Side-chain replacements in a minibinder against dihydrofolate reductase

The target is a bacterial dihydrofolate reductase, the enzyme that reduces dihydrofolate to tetrahydrofolate. The site spans loops, helices and strands, and mixes hydrophobic side chains with positively charged ones.

Target sequence: MKPKIAIIAAVAPGGIIGSENRMPWYIPRDLKNFRRITSGHPVIMGRKTFESLRSRALPNRKNIVITRDLNYKAFNCEVTHSLEEAIEISINTDRIFIIGGGQLYAAAIQLADEIYLTQIENQNHTGTLFDSFWGDTFFPEINELEWKIVHRGRPFVAASKILHSNLKKHTGLYLRYLKYVRTSKEKK

Starting binder, 68 residues: MKFTDEEFEDFIAELVGNYLFSKDSEEKSGEKVKASIGEKLEDKRVKELYETYSPLQLLTVVHNYVFA

A model of the two together, with the target as the first chain:
């Protein structure tokens, strides 16, 4: 039996997932959702994503880091050198998760079966966020001919931190959870 | 002041968020986490963390709490 390959990502308006090699937001409620969905499953990430976690593995999960650096060491992680290799060492599970970053999402969307998406809205509960979502790293286009939404959560406000200093630390972001499945051959 | 379970989880998540957003060294980050924990010793779980772990160990402990 072949594991399902799932992508999990938080995405801001315009497809933004990162800016200047830094996390542009911190949303504890979304971290709880991430933890709940991925625990007990292998997670695959690029080197920059691992380093954005201050090079700490995510507990209760097999951690797989992809890098071209043949000498890279990642404590409590498996180090691999291609997405294909990372998938090959993850075969004794029903689902594996691709957790970023942008280059990995772009490669993985070609072969993934599922997408778990946190959609961040352009406005909080008190109004439109001022240019808060600057980005140089983007989530790939989700082709609606190939992907179908099977779960659309109700929107909600979550306490958030955003890099821009003109926002209060208790600024709420409007979030919505979506799940996509590929429209054909998604089950084997 | 004693935390509810949810308030404790939010407190730990805040520490991790500050650490992840910071450009501080591991050593400085650990000292900041220990100091923040030291401000809330009225909660039994917080006091146990403060008394049990060094500043550097606390970084891993709070990380594991949030991501476990």
């Amino acid at each position: 039996m072949k594991p399902k390959i799932a992508i999990i990502a938080a995405v801001a308006p315009g497809g933004i997932i990162g800016s200047e090699n830094r996390m542009p937001w911190y949303i504890p409620r979304d971290l709880k959702n991430f933890r709940r969905i991925t625990s007990g499953h292998p997670v695959i990430m690029g080197r920059k994503t691992f380093e954005s976690l201050r090079s700490r593995a995510l507990p209760n999960r097999k951690n797989i880091v992809i890098t071209r650096d043949l000498n890279y060491k990642a404590f409590n992680c498996e180090v691999t050198h291609s997405l294909e290799e990372a998938i090959e060492i993850s075969i004794n599970t029903d689902r594996i998760f691709i957790i970023g970053g942008g280059q990995l999402y772009a490669a993985a969307i070609q072969l993934a079966d599922e997408i778990y998406l946190t959609q961040i809205e352009n406005q909080n509960h008190t109004g439109t966020l001022f240019d808060s979502f600057w980005g140089d790293t983007f989530f790939p286009e989700i082709n609606e001919l190939e992907w179908k939404i099977v779960h659309r959560g109700r929107p909600f406000v979550a306490a958030s931190k955003i890099l821009h200093s003109n926002l209060k630390k208790h600024t709420g972001l409007y979030l919505r959870y979506l799940k996509y499945v590929r429209t054909s051959k998604e089950k084997k | 002041m004693k935390f509810t379970d949810e308030e404790f989880e939010d407190f730990i998540a805040e520490l991790v968020g500050n650490y992840l957003f910071s450009k501080d060294s591991e050593e400085k980050s650990g000292e900041k986490v220990k100091a923040s924990i030291g401000e809330k010793l009225e909660d039994k779980r917080v006091k146990e963390l403060y008394e049990t772990y060094s500043p550097l160990q606390l970084l891993t402990v709070v990380h594991n709490y949030v991501f476990a």

One side of the site includes target M23, W25, Y26, P28, K32 and K161, and the other includes L53, R54, R56, L58 and P59. The binder meets it mainly through helix 1, the following loop and helix 4.

All structures and binding changes here are computed predictions, not measurements. Each trial makes replacements in the parent, the best design so far, and is compared with it.

1. Do G17H and F21Y together bring a gain in affinity? Result: No, they reduce predicted affinity. Both sit in binder helix 1. G17 makes a backbone hydrogen bond to target Y26, whereas H17 rests against that residue. Binder F21 nestles among target M23, W25, Y26, K161 and L163, while Y21 leaves them for R22. Added bulk at 17 or the new hydroxyl at 21 may displace the ring, but the trial cannot separate the two. Neither is kept.

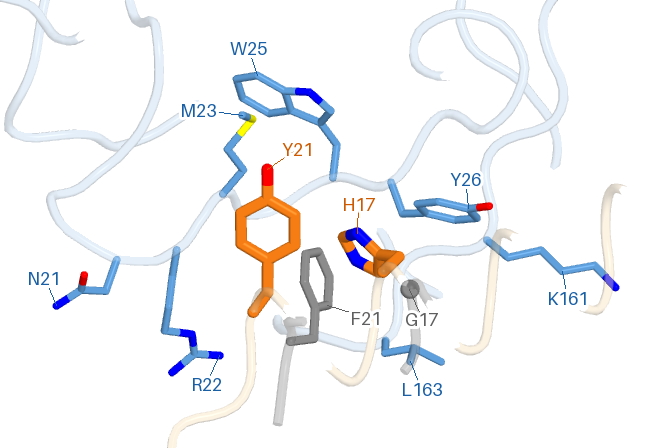
Binder F21Y and G17H, with old side chains in gray, new ones in orange, and target residues including R22, M23, W25 and Y26 in blue. These views use one predicted model apiece and draw its polar contacts as dashes; the text counts only contacts that most of the models share.

2. Do E9Y and F21W make the binder bind the target better? Result: No, predicted binding is far worse. In the parent's helix 1, E9 forms a salt bridge with target K32, and F21 lies in the cluster around target Y26. The variant cannot be placed reliably, so its contacts are unknown. Losing the charge, fitting a larger ring into the cluster, or both could be responsible. The parent stays.

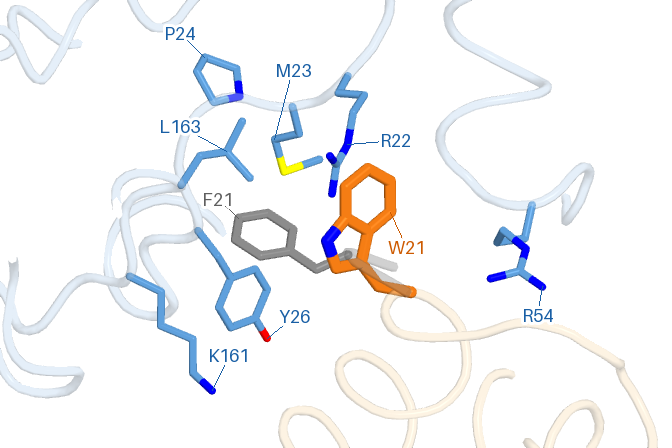
Binder F21W, overlaid on the parent's pose, near target M23, Y26, K161 and L163.

3. True or false: compared with the parent, F21Q changes binding very little. Result: True, predicted binding is about the same. Glutamine gives up the ring's contacts around target Y26 and makes a backbone hydrogen bond with target R22. Binder A68 also loses its backbone bond to target N60. Despite its snug fit, the ring at 21 appears dispensable, perhaps because a flexible polar residue finds compensation nearby. F21Q is not carried forward.

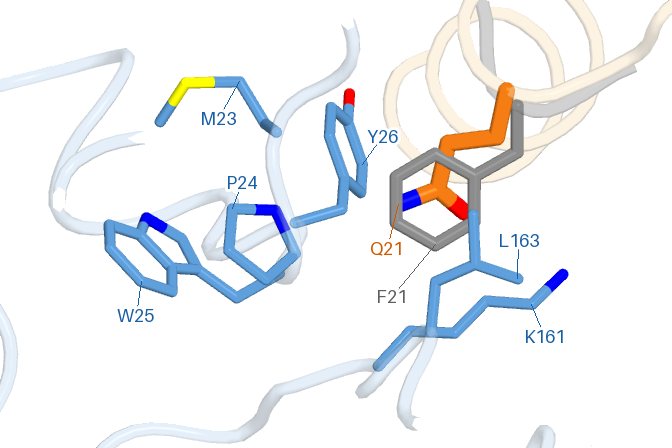
Binder F21Q with target M23, W25, Y26, K161 and L163.

4. Does F67R hurt binding? Result: Yes, predicted binding suffers greatly. F67, at the end of binder helix 4, sits against target L31, L58 and P59 and makes a backbone hydrogen bond to R61. No dependable arrangement emerges for the variant. A charged side chain is probably a poor match for this hydrophobic patch, and F67 stays.

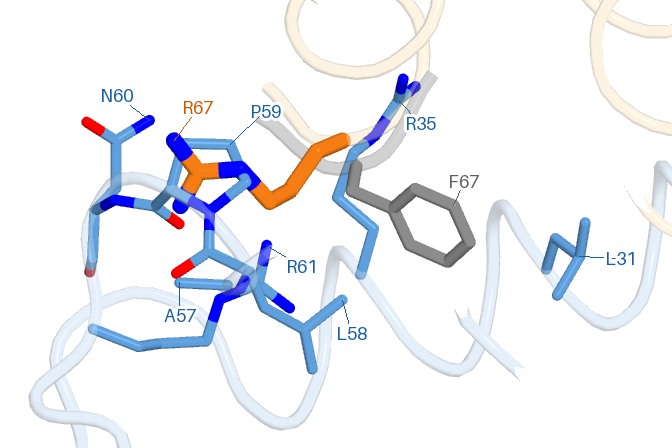
Binder F67R, overlaid on the parent's pose, with target L31, L58, P59 and R61.

5. Is E26R with A68P an affinity-raising pair? Result: No, predicted affinity falls sharply. E26 in binder helix 2 forms salt bridges with target R54 and R56. The binder's last residue, A68, touches target P59 and makes a backbone hydrogen bond to N60. The variant's position is uncertain. Arginine would set positive charge beside positive charge, and proline removes a backbone hydrogen-bond donor, so either could contribute. Both are dropped.

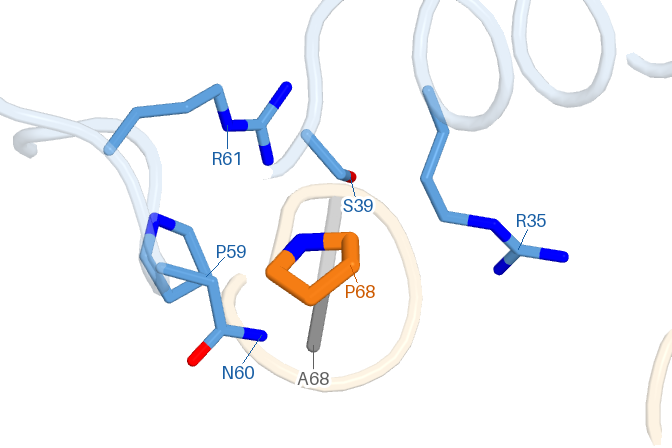
Binder A68P, overlaid on the parent's pose, near target P59, N60 and R61.

6. Does A13G improve the binder's hold on the target? Result: No, it is predicted to bind far worse. A13 in binder helix 1 touches target P28 and makes a backbone hydrogen bond to Y26. The glycine variant has no trustworthy placement. Removing the methyl group may cost both the contact with P28 and some helix stability, since glycine makes a backbone more flexible. The parent is unchanged.

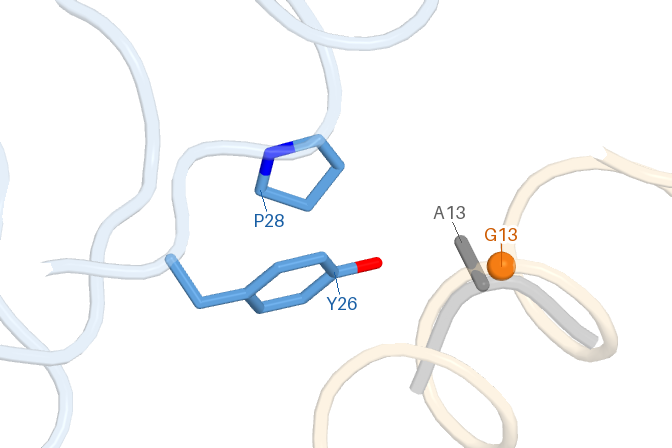
Binder A13G with target Y26 and P28.

7. True or false: D24E makes little difference to binding. Result: True, computed binding hardly moves. This residue lies in the loop after binder helix 1, and both versions make a backbone hydrogen bond to target R54. The charge and that bond are preserved, which probably explains why the extra length matters so little. The parent keeps D24.

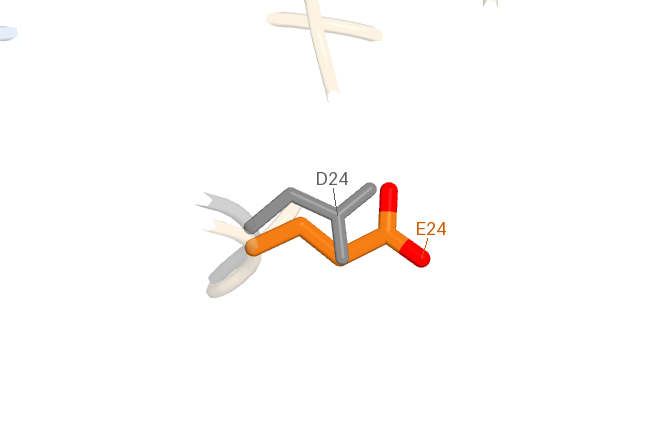
Binder D24E, with no target residue near enough to be drawn.

8. Does F67M weaken binding? Result: Yes, modelled binding is weaker. Methionine keeps the contacts with target L31, L58 and P59 and the backbone bond to R61. Elsewhere, binder F21 loses touch with target M23, and binder H63 loses its hydrogen bond to the backbone of target A57. Alongside the larger loss with arginine, this suggests that the patch prefers a hydrophobic residue, and a broad, rigid ring over a flexible chain. F67 is retained.

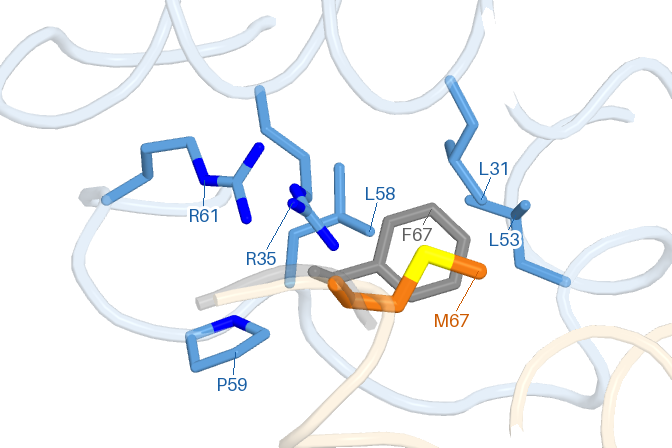
Binder F67M with target L31, L53, L58 and P59.

9. Do L20V and S29Y raise affinity? Result: No, they greatly lower predicted affinity. L20 in binder helix 1 leans on target L53, while S29 in helix 2 only grazes target R54. The variant cannot be positioned with confidence. Valine is shorter than leucine and less suited to a helix, and tyrosine adds considerable bulk, but which matters is unresolved. Neither goes forward.

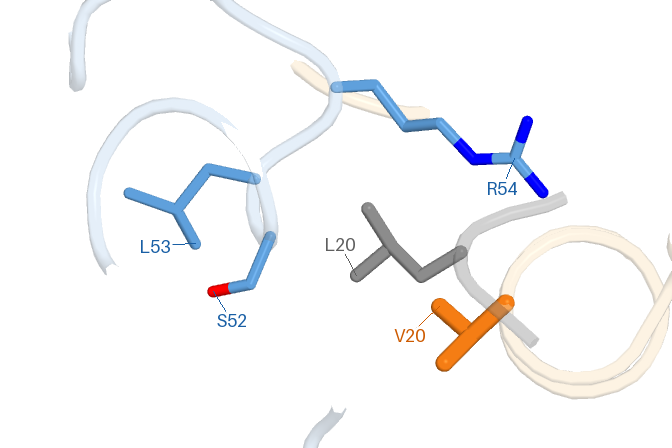
Binder L20V with target S52, L53 and R54.

10. Does the binder bind better with L20M and V66E? Result: No, it is predicted to bind worse. M20 still meets target L53. In binder helix 4, E66 keeps valine's backbone hydrogen bond to target R35 and adds a hydrogen bond to target Y26. These contacts do not explain the decline, and they show that an added bond need not mean a better design. Both replacements are discarded.

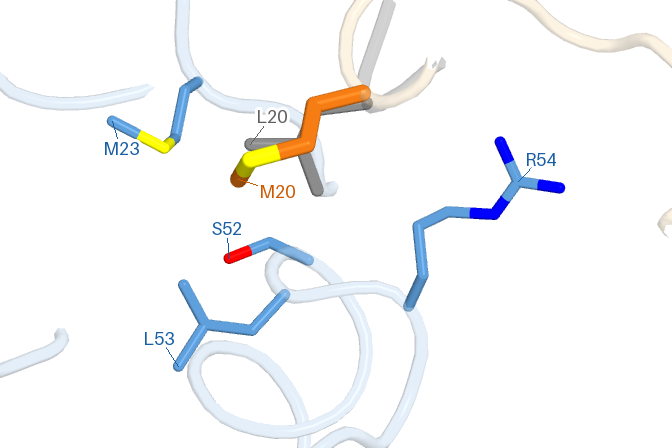
Binder L20M with target M23, S52, L53 and R54.

11. True or false: E26Q leaves binding much as it is in the parent. Result: False; predicted binding deteriorates. The salt bridges from binder E26 to target R54 and R56 give way to a hydrogen bond with R56, and binder Y19 no longer lies against R56. Glutamine is nearly the same shape as glutamate but neutral, so the negative charge is probably what suits these arginines. E26 stays.

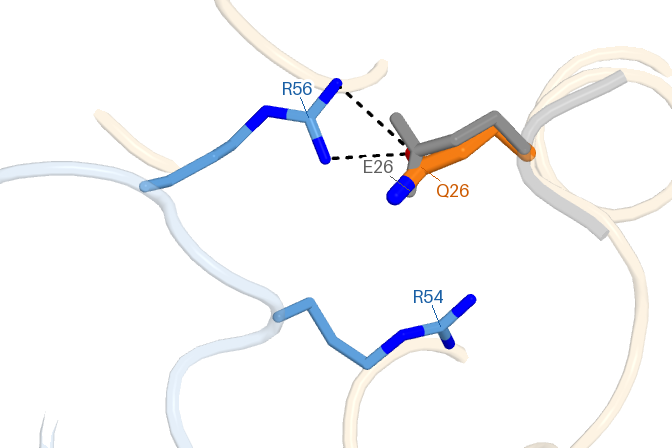
Binder E26Q with target R54 and R56.

12. Does H63F hurt binding? Result: No, it helps predicted binding greatly. H63 in binder helix 4 lies against target R56 and hydrogen-bonds to the backbone of A57. Phenylalanine gives up that bond, keeps R56 and reaches target L58. Binder L20 also gains contact with target R54, and binder F67 with target F34. A nonpolar ring seems to extend the hydrophobic contact around L58, outweighing the lost bond. This variant becomes the parent.

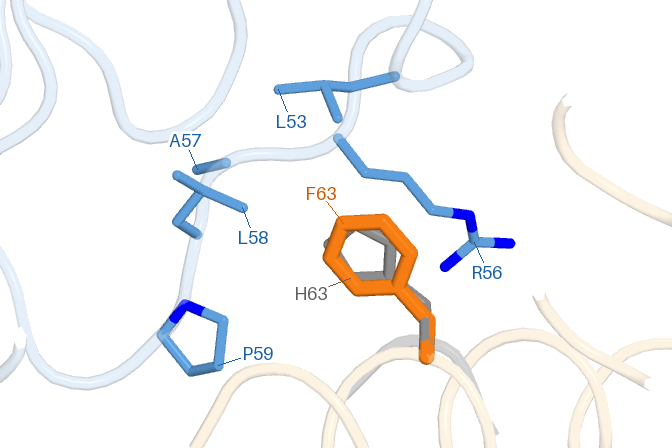
Binder H63F with target L53, R56, A57, L58 and P59.

13. Is N18H a gain-of-affinity replacement? Result: No, predicted affinity is essentially unchanged. In this parent, N18 of helix 1 only brushes target K161. Histidine settles against target Y26 and hydrogen-bonds to it. However, the salt bridges from binder E9 and E14 to target K32 and K161 disappear, as does the backbone bond from binder A13 to target Y26. Gains and losses may cancel, and N18 remains.

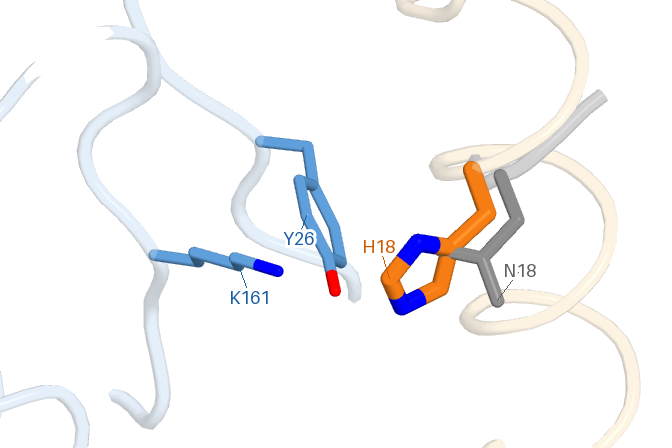
Binder N18H with target Y26 and K161.

14. Do G17A and S25M make binding stronger? Result: No, predicted binding is far weaker. Binder G17 lightly touches target Y26, whereas A17 skims target A159 as the binder shifts position. In the binder's loop, S25 grazes target R54, but M25 finds no consistent partner. Binder A13 loses its backbone bond to target Y26, and binder E14 its salt bridge to target K161, although binder K23 also moves away from the like charge of target R22. As in trial 1, there may be little room at 17, but neither trial changes it alone. The pair is not kept.

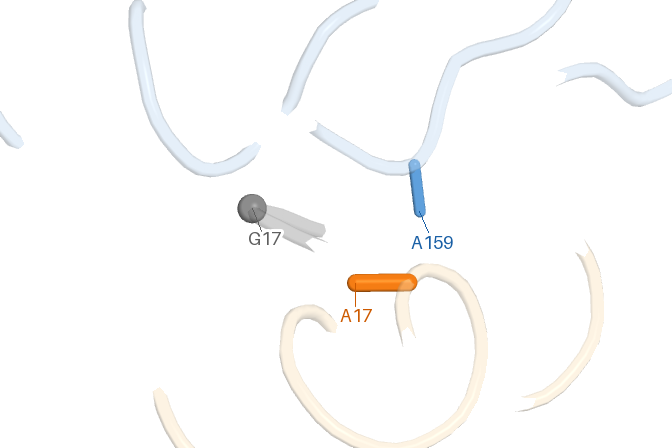
Binder G17A near target A159, with the parent overlaid on the variant's pose.

15. True or false: E9D and A13F together change binding very little. Result: False; predicted binding improves. In binder helix 1, D9 preserves the salt bridge to target K32. F13 keeps alanine's backbone bond to target Y26 and its contact with P28, and also lies along K32. Binder F21 gains contact with target K161, while binder L20 and F67 lose target R54 and F34, respectively. The ring plausibly covers more nonpolar surface on the proline and lysine, though the gain belongs to the pair. Both enter the parent.

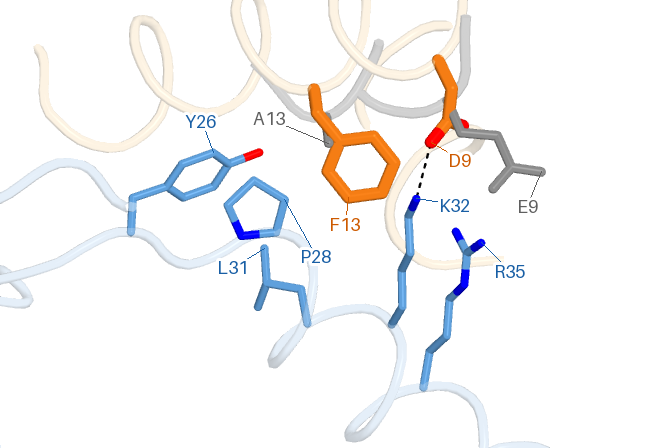
Binder A13F and E9D with target Y26, P28, L31, K32 and R35.

16. Does F13E harm binding? Result: Yes, predicted binding drops. Glutamate retains the backbone bond to target Y26 and the contact with P28, and trades the ring's contact with K32 for a salt bridge. Binder D9 loses its own bridge to K32, and binder Y65 its backbone bond to target R35. The new acid appears merely to take over D9's partner while giving up nonpolar contact. F13 stays.

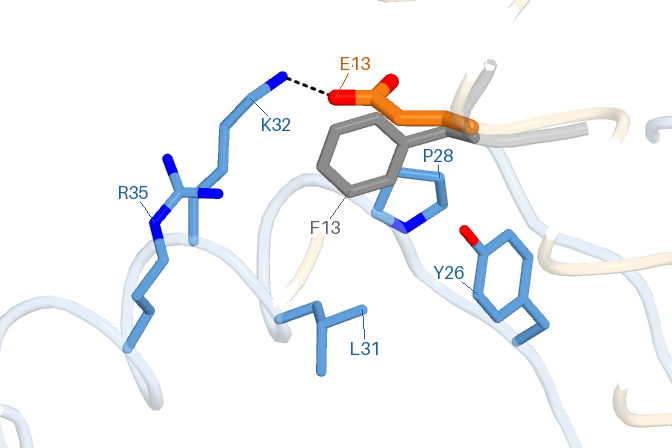
Binder F13E with target Y26, P28, K32 and R35.

The best design overall comes from trial 15 and carries E9D, A13F and H63F. It is predicted to bind far better than the starting design, and its interface is modelled with confidence.

Final sequence: MKFTDEEFDDFIFELVGNYLFSKDSEEKSGEKVKASIGEKLEDKRVKELYETYSPLQLLTVVFNYVFA

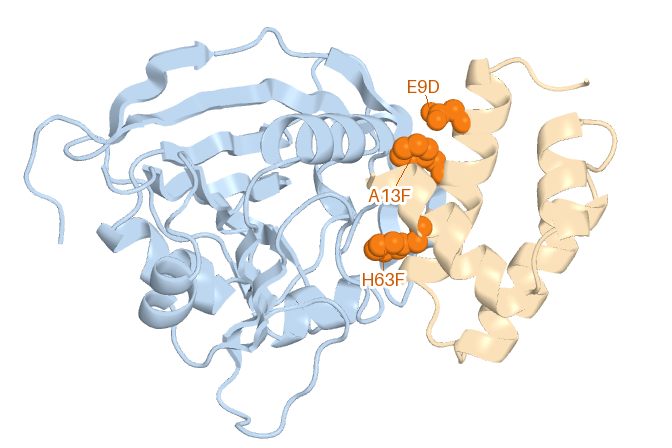
The whole final complex, with the target in pale blue, the binder in pale orange, and the side chains changed by E9D, A13F and H63F as orange spheres.

What does this target want from a binder? The predictions favor nonpolar rings on its hydrophobic patches and acids beside its positive charges. In binder helix 4, they prefer phenylalanine to histidine at 63, against target R56 and L58, and to methionine or arginine at 67, against target L31, L58 and P59. At binder position 13, facing target P28 and K32, phenylalanine does better than glutamate, and glycine does far worse than alanine. Binder position 26 favors a negative charge for target R54 and R56, and either acid at 9 can pair with target K32.

Binder F21Q, D24E and N18H are each tolerated without predicted gain. The predictions argue against arginine at 67, glycine at 13, a second acid competing for target K32, and removing the charge at 26. They also suggest keeping binder G17 and L20, though less firmly, because those positions change only alongside others.